Designing a minibinder against an ArsR family regulator

An arginine stands out on this target, an ArsR family transcriptional regulator from Desulfobulbaceae. It sits on a loop beside a largely helical site, where leucines and isoleucines form an oily surface bordered by glutamates. A 68-residue minibinder meets that surface mainly with its first and third helices.

Target sequence: MRIYDLVMKDIADILKGLSEEVRLRLLLLLHRHGELCVCELIGALGLPQSTISRHLAYLKHSGWVTGSRRGAWMHYRLAPNPEPLRREILSALAGEAKNRAEVQQDEVNLALYLQNKTNQERCR

Starting binder: SSIRDVLKVAADVAKALFNRNNGQNDDDDDDDDDDDDRRRRRRDIIAIIMALLRILLRHLRRFMAAAG

Predicted structure:
């Protein structure tokens, strides 16, 4: 197998992780906020828990995020990544999308979720 | 074939970022919803594709330098 084909396959696989709207929204939130719990991600996106969990599982198995359990909820963050490609791609996407109303709406919804003291206590 | 796959997925990423659920069902409709919004969306998609291509080329050059 030629080395070029391996590199192009790796690039395509990395990009496939980003080619779905829900996964892209999840990654953009984690990029900006670092670590978030599943309930905070649900609150931000306004989607069913099963949908969020399925996409997070994909992102975990594809190397985009890592998860840890804290109390009753899983918490997720971007995977520590020695190669810069994933980080460079996500930073570029975040920069190009920061003024989009759809991206800003997720941030607004997260902020509203976090202002509720019961929600903060639930994610502990 | 492999580069064609990469270009297709890069375009899919750009579209996922900017073109959520807006009139995708009737792409042939000449409805004149807002020419400024359509031109802006197209420019944003192209800008993302160009940014992704620049990153991918830099990665390829870095990889080839390390491998050589």
């Amino acid at each position: 197998m030629r080395i070029y084909d391996l590199v192009m396959k790796d690039i395509a696989d990395i990009l496939k992780g980003l080619s779905e709207e829900v996964r892209l929204r999840l990654l953009l939130l984690l990029h900006r906020h670092g670590e978030l719990c599943v309930c905070e991600l649900i609150g931000a996106l306004g989607l069913p828990q099963s949908t969020i969990s399925r996409h997070l599982a994909y992102l975990k198995h594809s190397g985009w995020v890592t998860g840890s359990r804290r109390g009753a909820w899983m918490h997720y963050r971007l995977a520590p990544n020695p190669e810069p490609l994933r980080r460079e791609i996500l930073s570029a996407l975040a920069g190009e999308a920061k003024n989009r109303a759809e991206v800003q709406q997720d941030e607004v919804n997260l902020a509203l979720y976090l202002q509720n003291k019961t929600n903060q206590e639930r994610c502990r | 074939s492999s580069i064609r796959d990469v270009l297709k997925v890069a375009a899919d990423v750009a579209k996922a970022l900017f073109n959520r659920n807006n009139g995708q069902n009737d792409d042939d409709d000449d409805d004149d919803d807002d020419d400024d919004d359509r031109r802006r969306r197209r420019r944003d998609i192209i800008a993302i594709i160009m940014a992704l291509l620049r990153i991918l080329l830099r990665h390829l050059r870095r990889f080839m330098a390390a491998a050589g």

The structures are models, and whether a change strengthens, weakens or maintains binding is decided by computation, not measurement. Every substitution is in the binder, and each mutant is built on the best design so far and compared with it.

What does L17M do in the first helix? Prediction: the mutant ranks better and becomes the best design so far. Leu17 rests against the target's Leu24 and Ala97, and methionine keeps both while reaching Leu93 and Glu96. Its longer, flexible chain may cover this patch more fully, although contacts shift elsewhere too, with the binder's Arg20 losing its salt bridge to the target's Glu21.

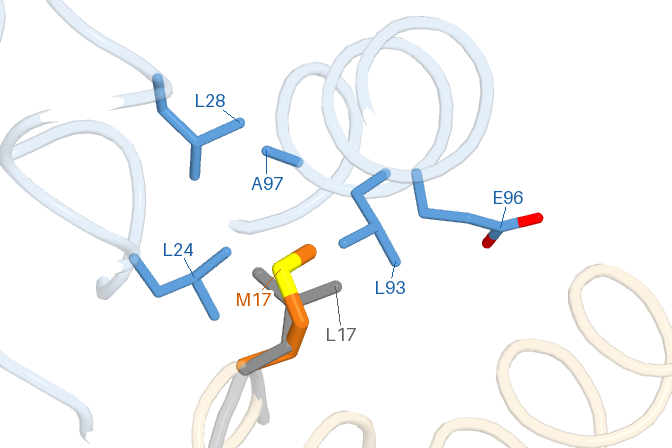
L17M, with the old side chain in gray, the new one in orange, and target residues including Leu24, Leu93, Glu96 and Ala97 in blue. The close-ups each come from a single predicted structure, whose polar contacts are dashed; a bond that most other predictions lack is treated as absent in the text.

How does V13H fare, a turn earlier in that helix? Prediction: it ranks far worse. Val13 nestles among the target's Leu15, Leu18, Ser19 and Leu93, whereas the histidine mutant cannot be placed reliably on the target. A larger, polar ring probably suits this mostly hydrophobic pocket poorly.

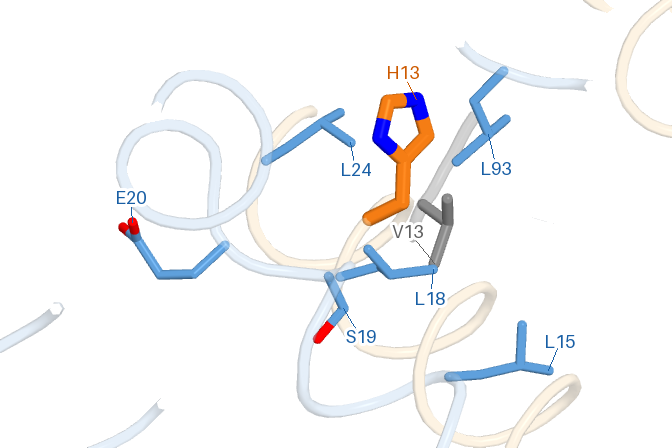
V13H, overlaid on the earlier pose, with the target's Leu15, Leu18, Ser19 and Leu93.

What about A16W together with L56G? Prediction: binding is much weaker, with no dependable model of the complex. Ala16 lies against the target's Ser19, where tryptophan may not fit. Leu56, in the third helix, covers the target's Ile11 and Leu85, and glycine removes that side chain while tending to loosen helices. Either substitution could be responsible.

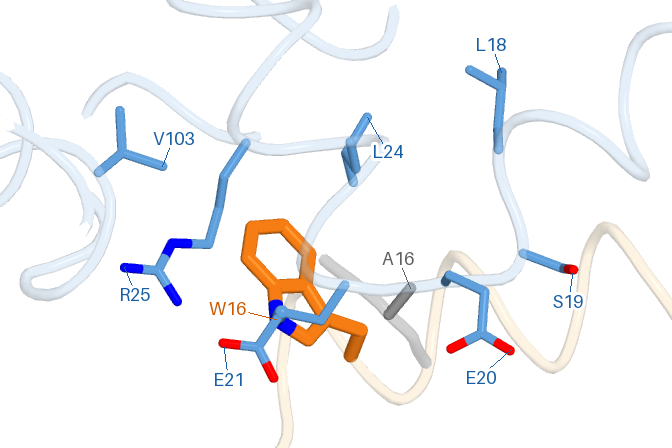
A16W beside target residues including Leu18, Ser19, Glu21 and Leu24.

How do V6I and R58N work as a pair? Prediction: the mutant ranks worse. Ile6 keeps valine's contacts with the target's Met8 and Ile11 but loses Ala12. In the third helix, Arg58 forms a salt bridge with the target's Glu88, while the short, neutral asparagine finds no lasting partner. Losing that charge pair is a plausible cost, but the two effects cannot be separated.

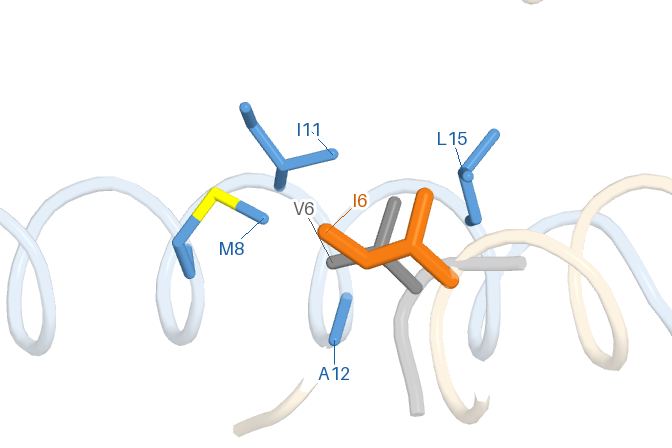
V6I with the target's Met8, Ile11, Ala12 and Leu15.

What happens with V13A? Prediction: this mutant binds far more weakly, and its position on the target becomes uncertain. Alanine is nonpolar and comfortable in a helix, but it lacks the branches that valine extends toward the target's Leu15, Leu18 and Leu93. It likely leaves the pocket underfilled, so size appears to matter as well as polarity.

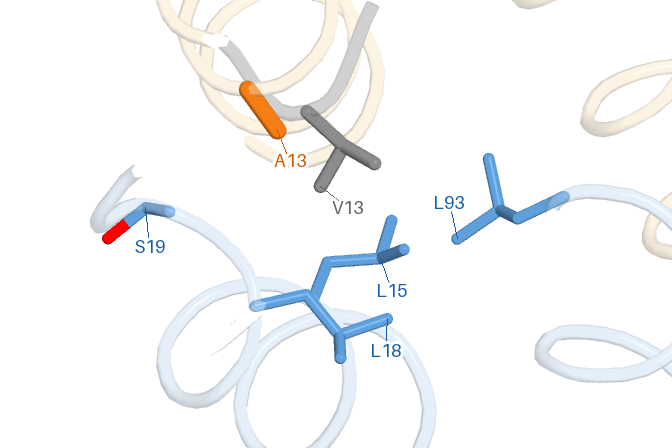
V13A with the target's Leu15, Leu18, Ser19 and Leu93.

What is the effect of I55K in the third helix? Prediction: it ranks much worse and yields no trustworthy binding arrangement. Ile55 leans on the target's Glu88 and Ile89. Lysine could in principle pair with the glutamate, but it also brings a charge next to the isoleucine. The result suggests that nonpolar packing is worth more here than a possible salt bridge.

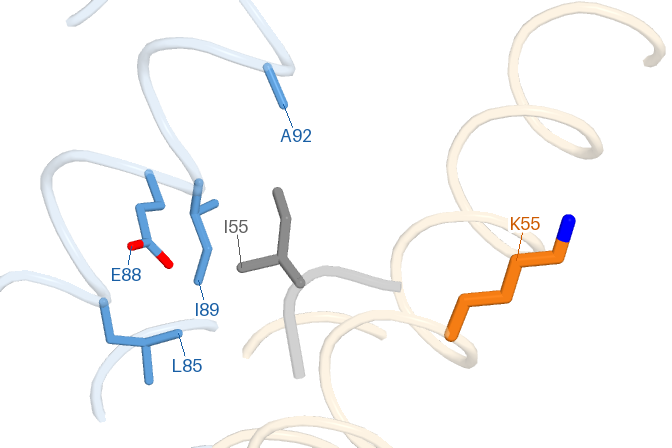
I55K, overlaid on the earlier pose, with the target's Leu85, Glu88, Ile89 and Ala92.

And D44F combined with R58M? Prediction: the pair ranks far worse, leaving the docking unresolved. Asp44 makes a salt bridge with the target's loop arginine, Arg100, and Arg58 makes one with its Glu88. Neither hydrophobic replacement can supply the matching charge, which probably explains the drop, though the share of each is unknown.

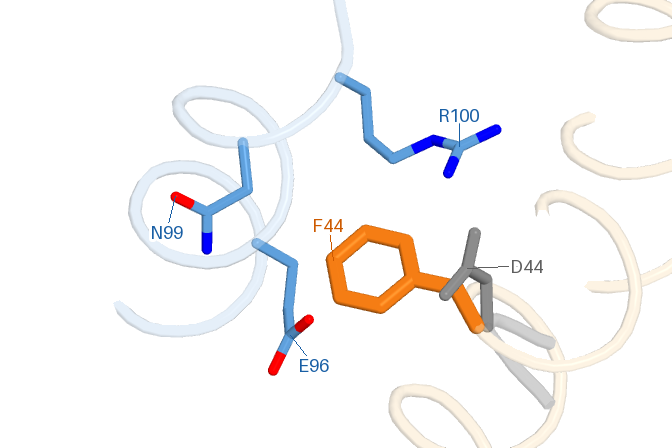
D44F, overlaid on the earlier pose, with the target's Glu96, Asn99 and Arg100.

What comes of changing neighbors, V9L and A10I? Prediction: the mutant binds more tightly and takes over as the best design so far. Leu9 retains valine's contacts with the target's Leu15 and Lys16 and adds Ala12, which the binder's Val6 gives up. Ile10, like the alanine before it, only grazes the target's Leu15. The binder's Arg20 also recovers its bridge to the target's Glu21. Leucine's reach and its liking for helices may help, but neither substitution is tested alone.

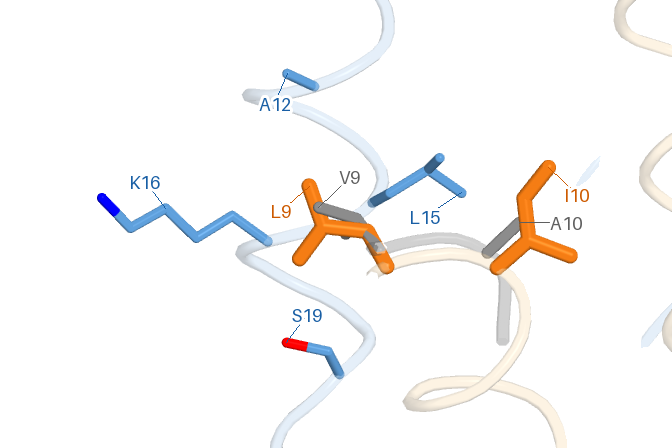
V9L and A10I with the target's Ala12, Leu15, Lys16 and Ser19.

How does A16R do alongside L56Y? Prediction: it ranks far worse, and no reliable complex emerges. Ala16 skims the target from Leu18 to Glu21, perhaps leaving little room for arginine. Tyrosine puts a bulky ring and a hydroxyl where Leu56 meets the target's Ile11 and Leu85. As with A16W and L56G, both positions change at once, so the trouble could lie at either.

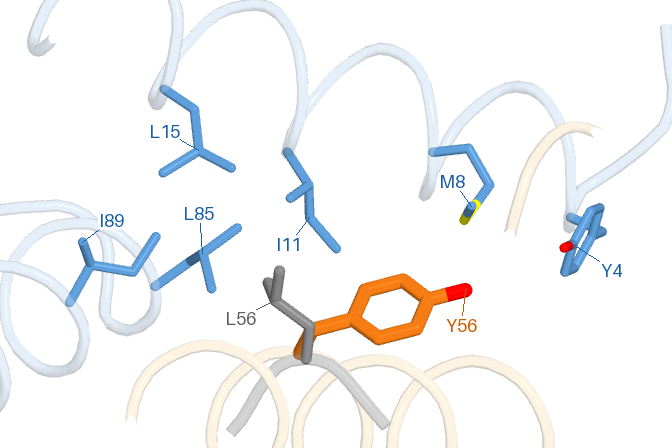
L56Y among target residues including Met8, Ile11, Leu85 and Ile89.

What do N22Y and F63N bring? Prediction: the ranking is about the same, and the best design so far stays. Asn22, in a binder loop, has no steady partner here, and tyrosine merely brushes the target's Gln105. Phe63 touches the target's Ile3 and Val7, while asparagine keeps only Val7. The binder's Ala67 picks up Ile3, and its Leu60 and Met64 meet the target's Tyr4, which may make up for the missing ring.

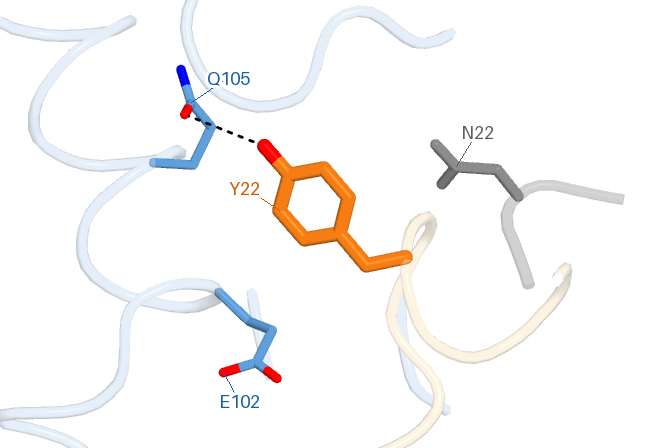
N22Y, with the old binder overlaid on the new pose, near the target's Glu102 and Gln105.

What if M17L restores the original leucine, together with F63V? Prediction: binding is essentially unchanged, so neither is kept. In this background, leucine and methionine both contact the target's Leu24, Leu93 and Ala97. Val63 holds the target's Val7 and lets go of Ile3. Methionine's earlier advantage may depend on its surroundings, or the two substitutions may offset each other.

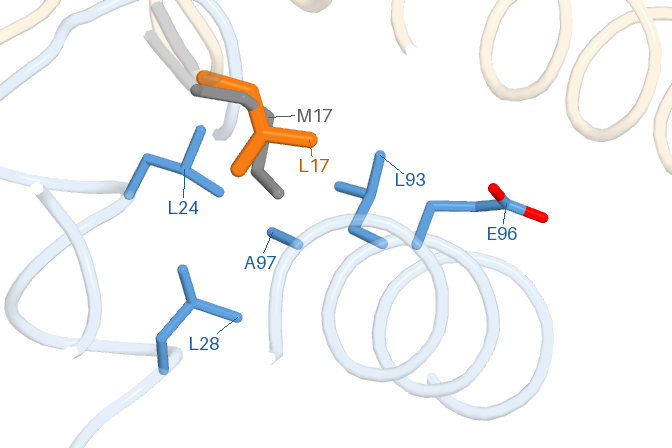
M17L with the target's Leu24, Leu28, Leu93, Glu96 and Ala97.

And if F63V is paired with A51R? Prediction: this mutant ranks better, and both substitutions enter the best design so far. Ala51 makes no regular contact, but arginine stretches from the third helix across the target's Ala92 to form a salt bridge with Glu96. Val63 again keeps only the target's Val7, while the binder's Leu60 and Met64 reach Tyr4 and its Ala67 reaches Ile3. The new charge pair is an appealing explanation, though A51R is never tried by itself.

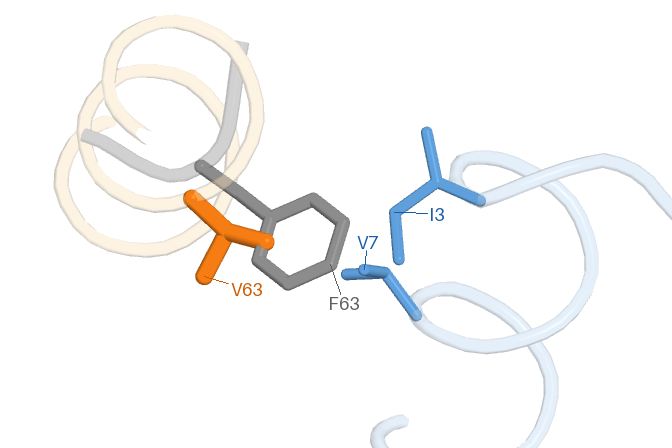
F63V with the target's Ile3 and Val7.

What does A47R do, one turn away? Prediction: it ranks about level and is not carried forward. Arginine gives a previously idle position a salt bridge with the target's Glu96. The binder's Arg51 already pairs with that glutamate, so a further positive partner may have little to add.

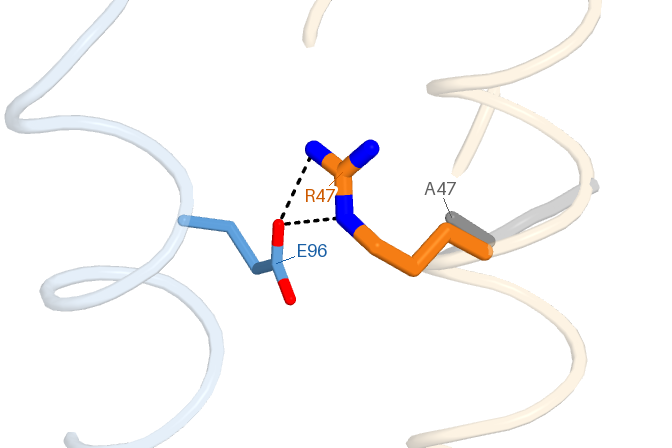
A47R with the target's Glu96.

How does F18Q fare in the first helix? Prediction: binding is far weaker. Phe18 lies against the target's Arg100, whereas glutamine makes no sustained contact, and the binder's Met17 also slips off the target's Glu96. An aromatic face can shelter arginine's chain and attract its positive charge, and the flexible amide probably cannot stand in for it.

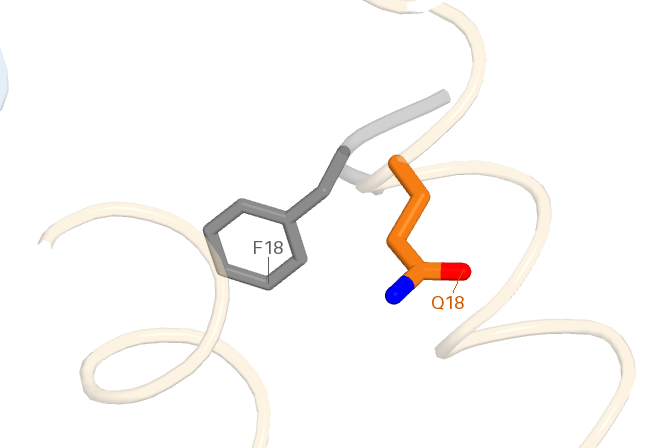
F18Q, with the old binder overlaid on the new pose and no target residue near enough to be drawn.

What about V13L? Prediction: the mutant ranks worse, though it still has a modelled interface. Leucine keeps the target's Leu18 and Leu93 but loses valine's contacts with Leu15 and Ser19. Taken with the much larger drops for histidine and alanine, this suggests a pocket that selects for shape as well as hydrophobicity, with compact, branched valine the closest fit of those tried.

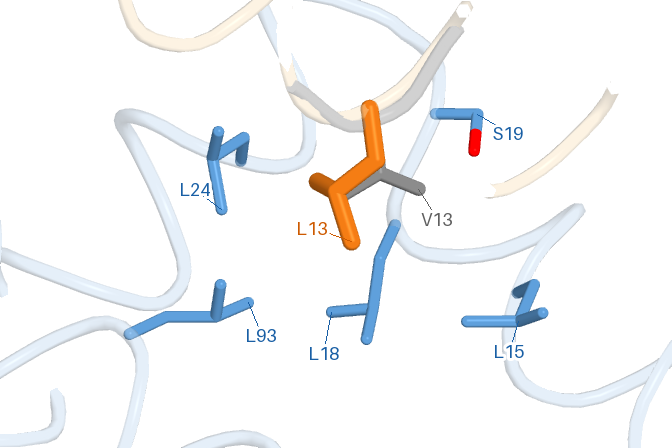
V13L with the target's Leu15, Leu18, Ser19, Leu24 and Leu93.

What follows from D33E with M64F? Prediction: there is no appreciable change in rank, and both are set aside. Position 33, in the binder's second helix, stays clear of the target with either acid. Phe64 meets the target's Tyr4 just as methionine does. Nearby, the binder's Leu60 trades the target's Tyr4 and Val7 for Ile11, so the packing seems to rearrange without a net gain.

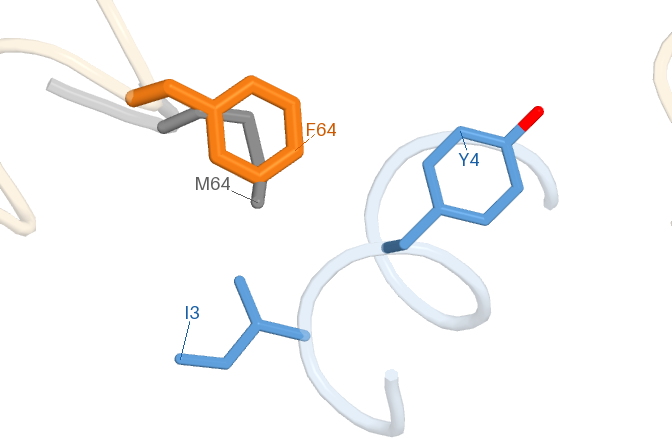
M64F with the target's Ile3 and Tyr4.

How does M64F do when joined by R4A? Prediction: binding again stays about the same, and the best design so far stands. Neither arginine nor alanine at binder position 4 engages the target steadily. Phe64 touches the target's Tyr4, and the binder's Leu60 shifts as before. Both mutants suggest that a ring at position 64 is tolerated but offers no advantage.

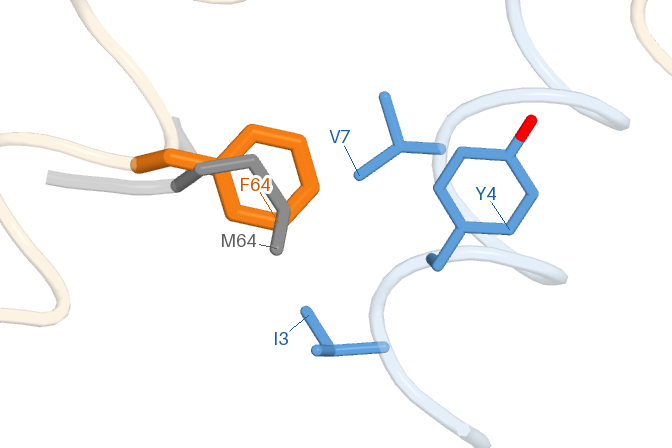
M64F with the target's Ile3, Tyr4 and Val7.

What does H59F do in the third helix? Prediction: it ranks about the same and is not adopted. His59 sits against the target's Ile11 and Leu85, and phenylalanine keeps both while adding Val7. A less polar ring looks well matched to these neighbors, so the contacts do not explain the lack of gain.

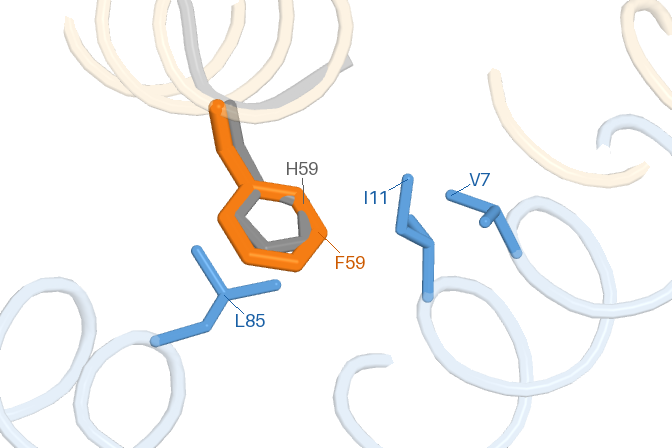
H59F with the target's Val7, Ile11 and Leu85.

What is the effect of L52Q? Prediction: the mutant ranks far worse and has no convincing placement on the target. At this stage Leu52 only lightly touches the target's Ile89 and Leu93, which hardly accounts for so large a drop. It lies firmly against both in the starting design, so glutamine may bring a polar group into an oily seam, or disturb the binder's own packing.

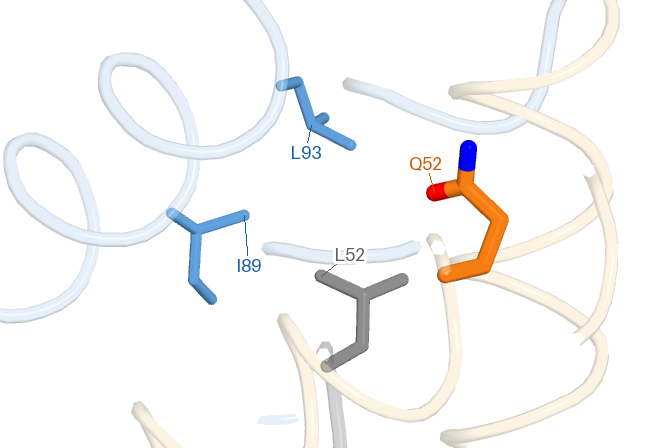
L52Q, overlaid on the earlier pose, with the target's Ile89 and Leu93.

The best design overall carries V9L, A10I, L17M, A51R and F63V. It ranks far better than the starting binder, and its interface is predicted with confidence.

Final binder: SSIRDVLKLIADVAKAMFNRNNGQNDDDDDDDDDDDDRRRRRRDIIAIIMRLLRILLRHLRRVMAAAG

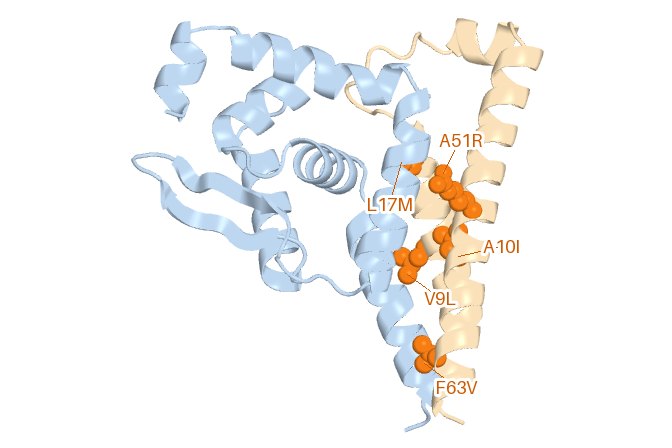
The whole final complex, with the target in pale blue, the binder in pale orange, and side chains that differ from the start as orange spheres.

The predictions favor a binder with well-fitted hydrophobic side chains along two helices. In the first, valine at position 13 suits the pocket formed by the target's Leu15, Leu18, Ser19 and Leu93. It is flanked by Leu9, over the target's Ala12, Leu15 and Lys16, and by methionine or perhaps leucine at 17, against the target's Leu24 and Ala97. In the third helix, they favor nonpolar Leu52 and Ile55 near the target's Ile89 and, on evidence from paired substitutions only, Leu56 against its Ile11 and Leu85.

Around this core, the favored design matches the target's charges. Arg100 meets an aromatic ring at binder position 18 and an acid at 44, while Glu96 and Glu88 meet arginines at 51 and 58. The support for Phe18 is direct, whereas that for these salt bridges comes from double mutants. Binder positions 59, 63 and 64 appear more forgiving.

The predictions weigh against resizing Val13, putting glutamine at 18 or 52, placing lysine at 55, and stripping the charges from 44 and 58. Bulky residues at 16 are suspect as well. An added contact alone, such as another arginine for the target's Glu96, brings no assurance of tighter predicted binding.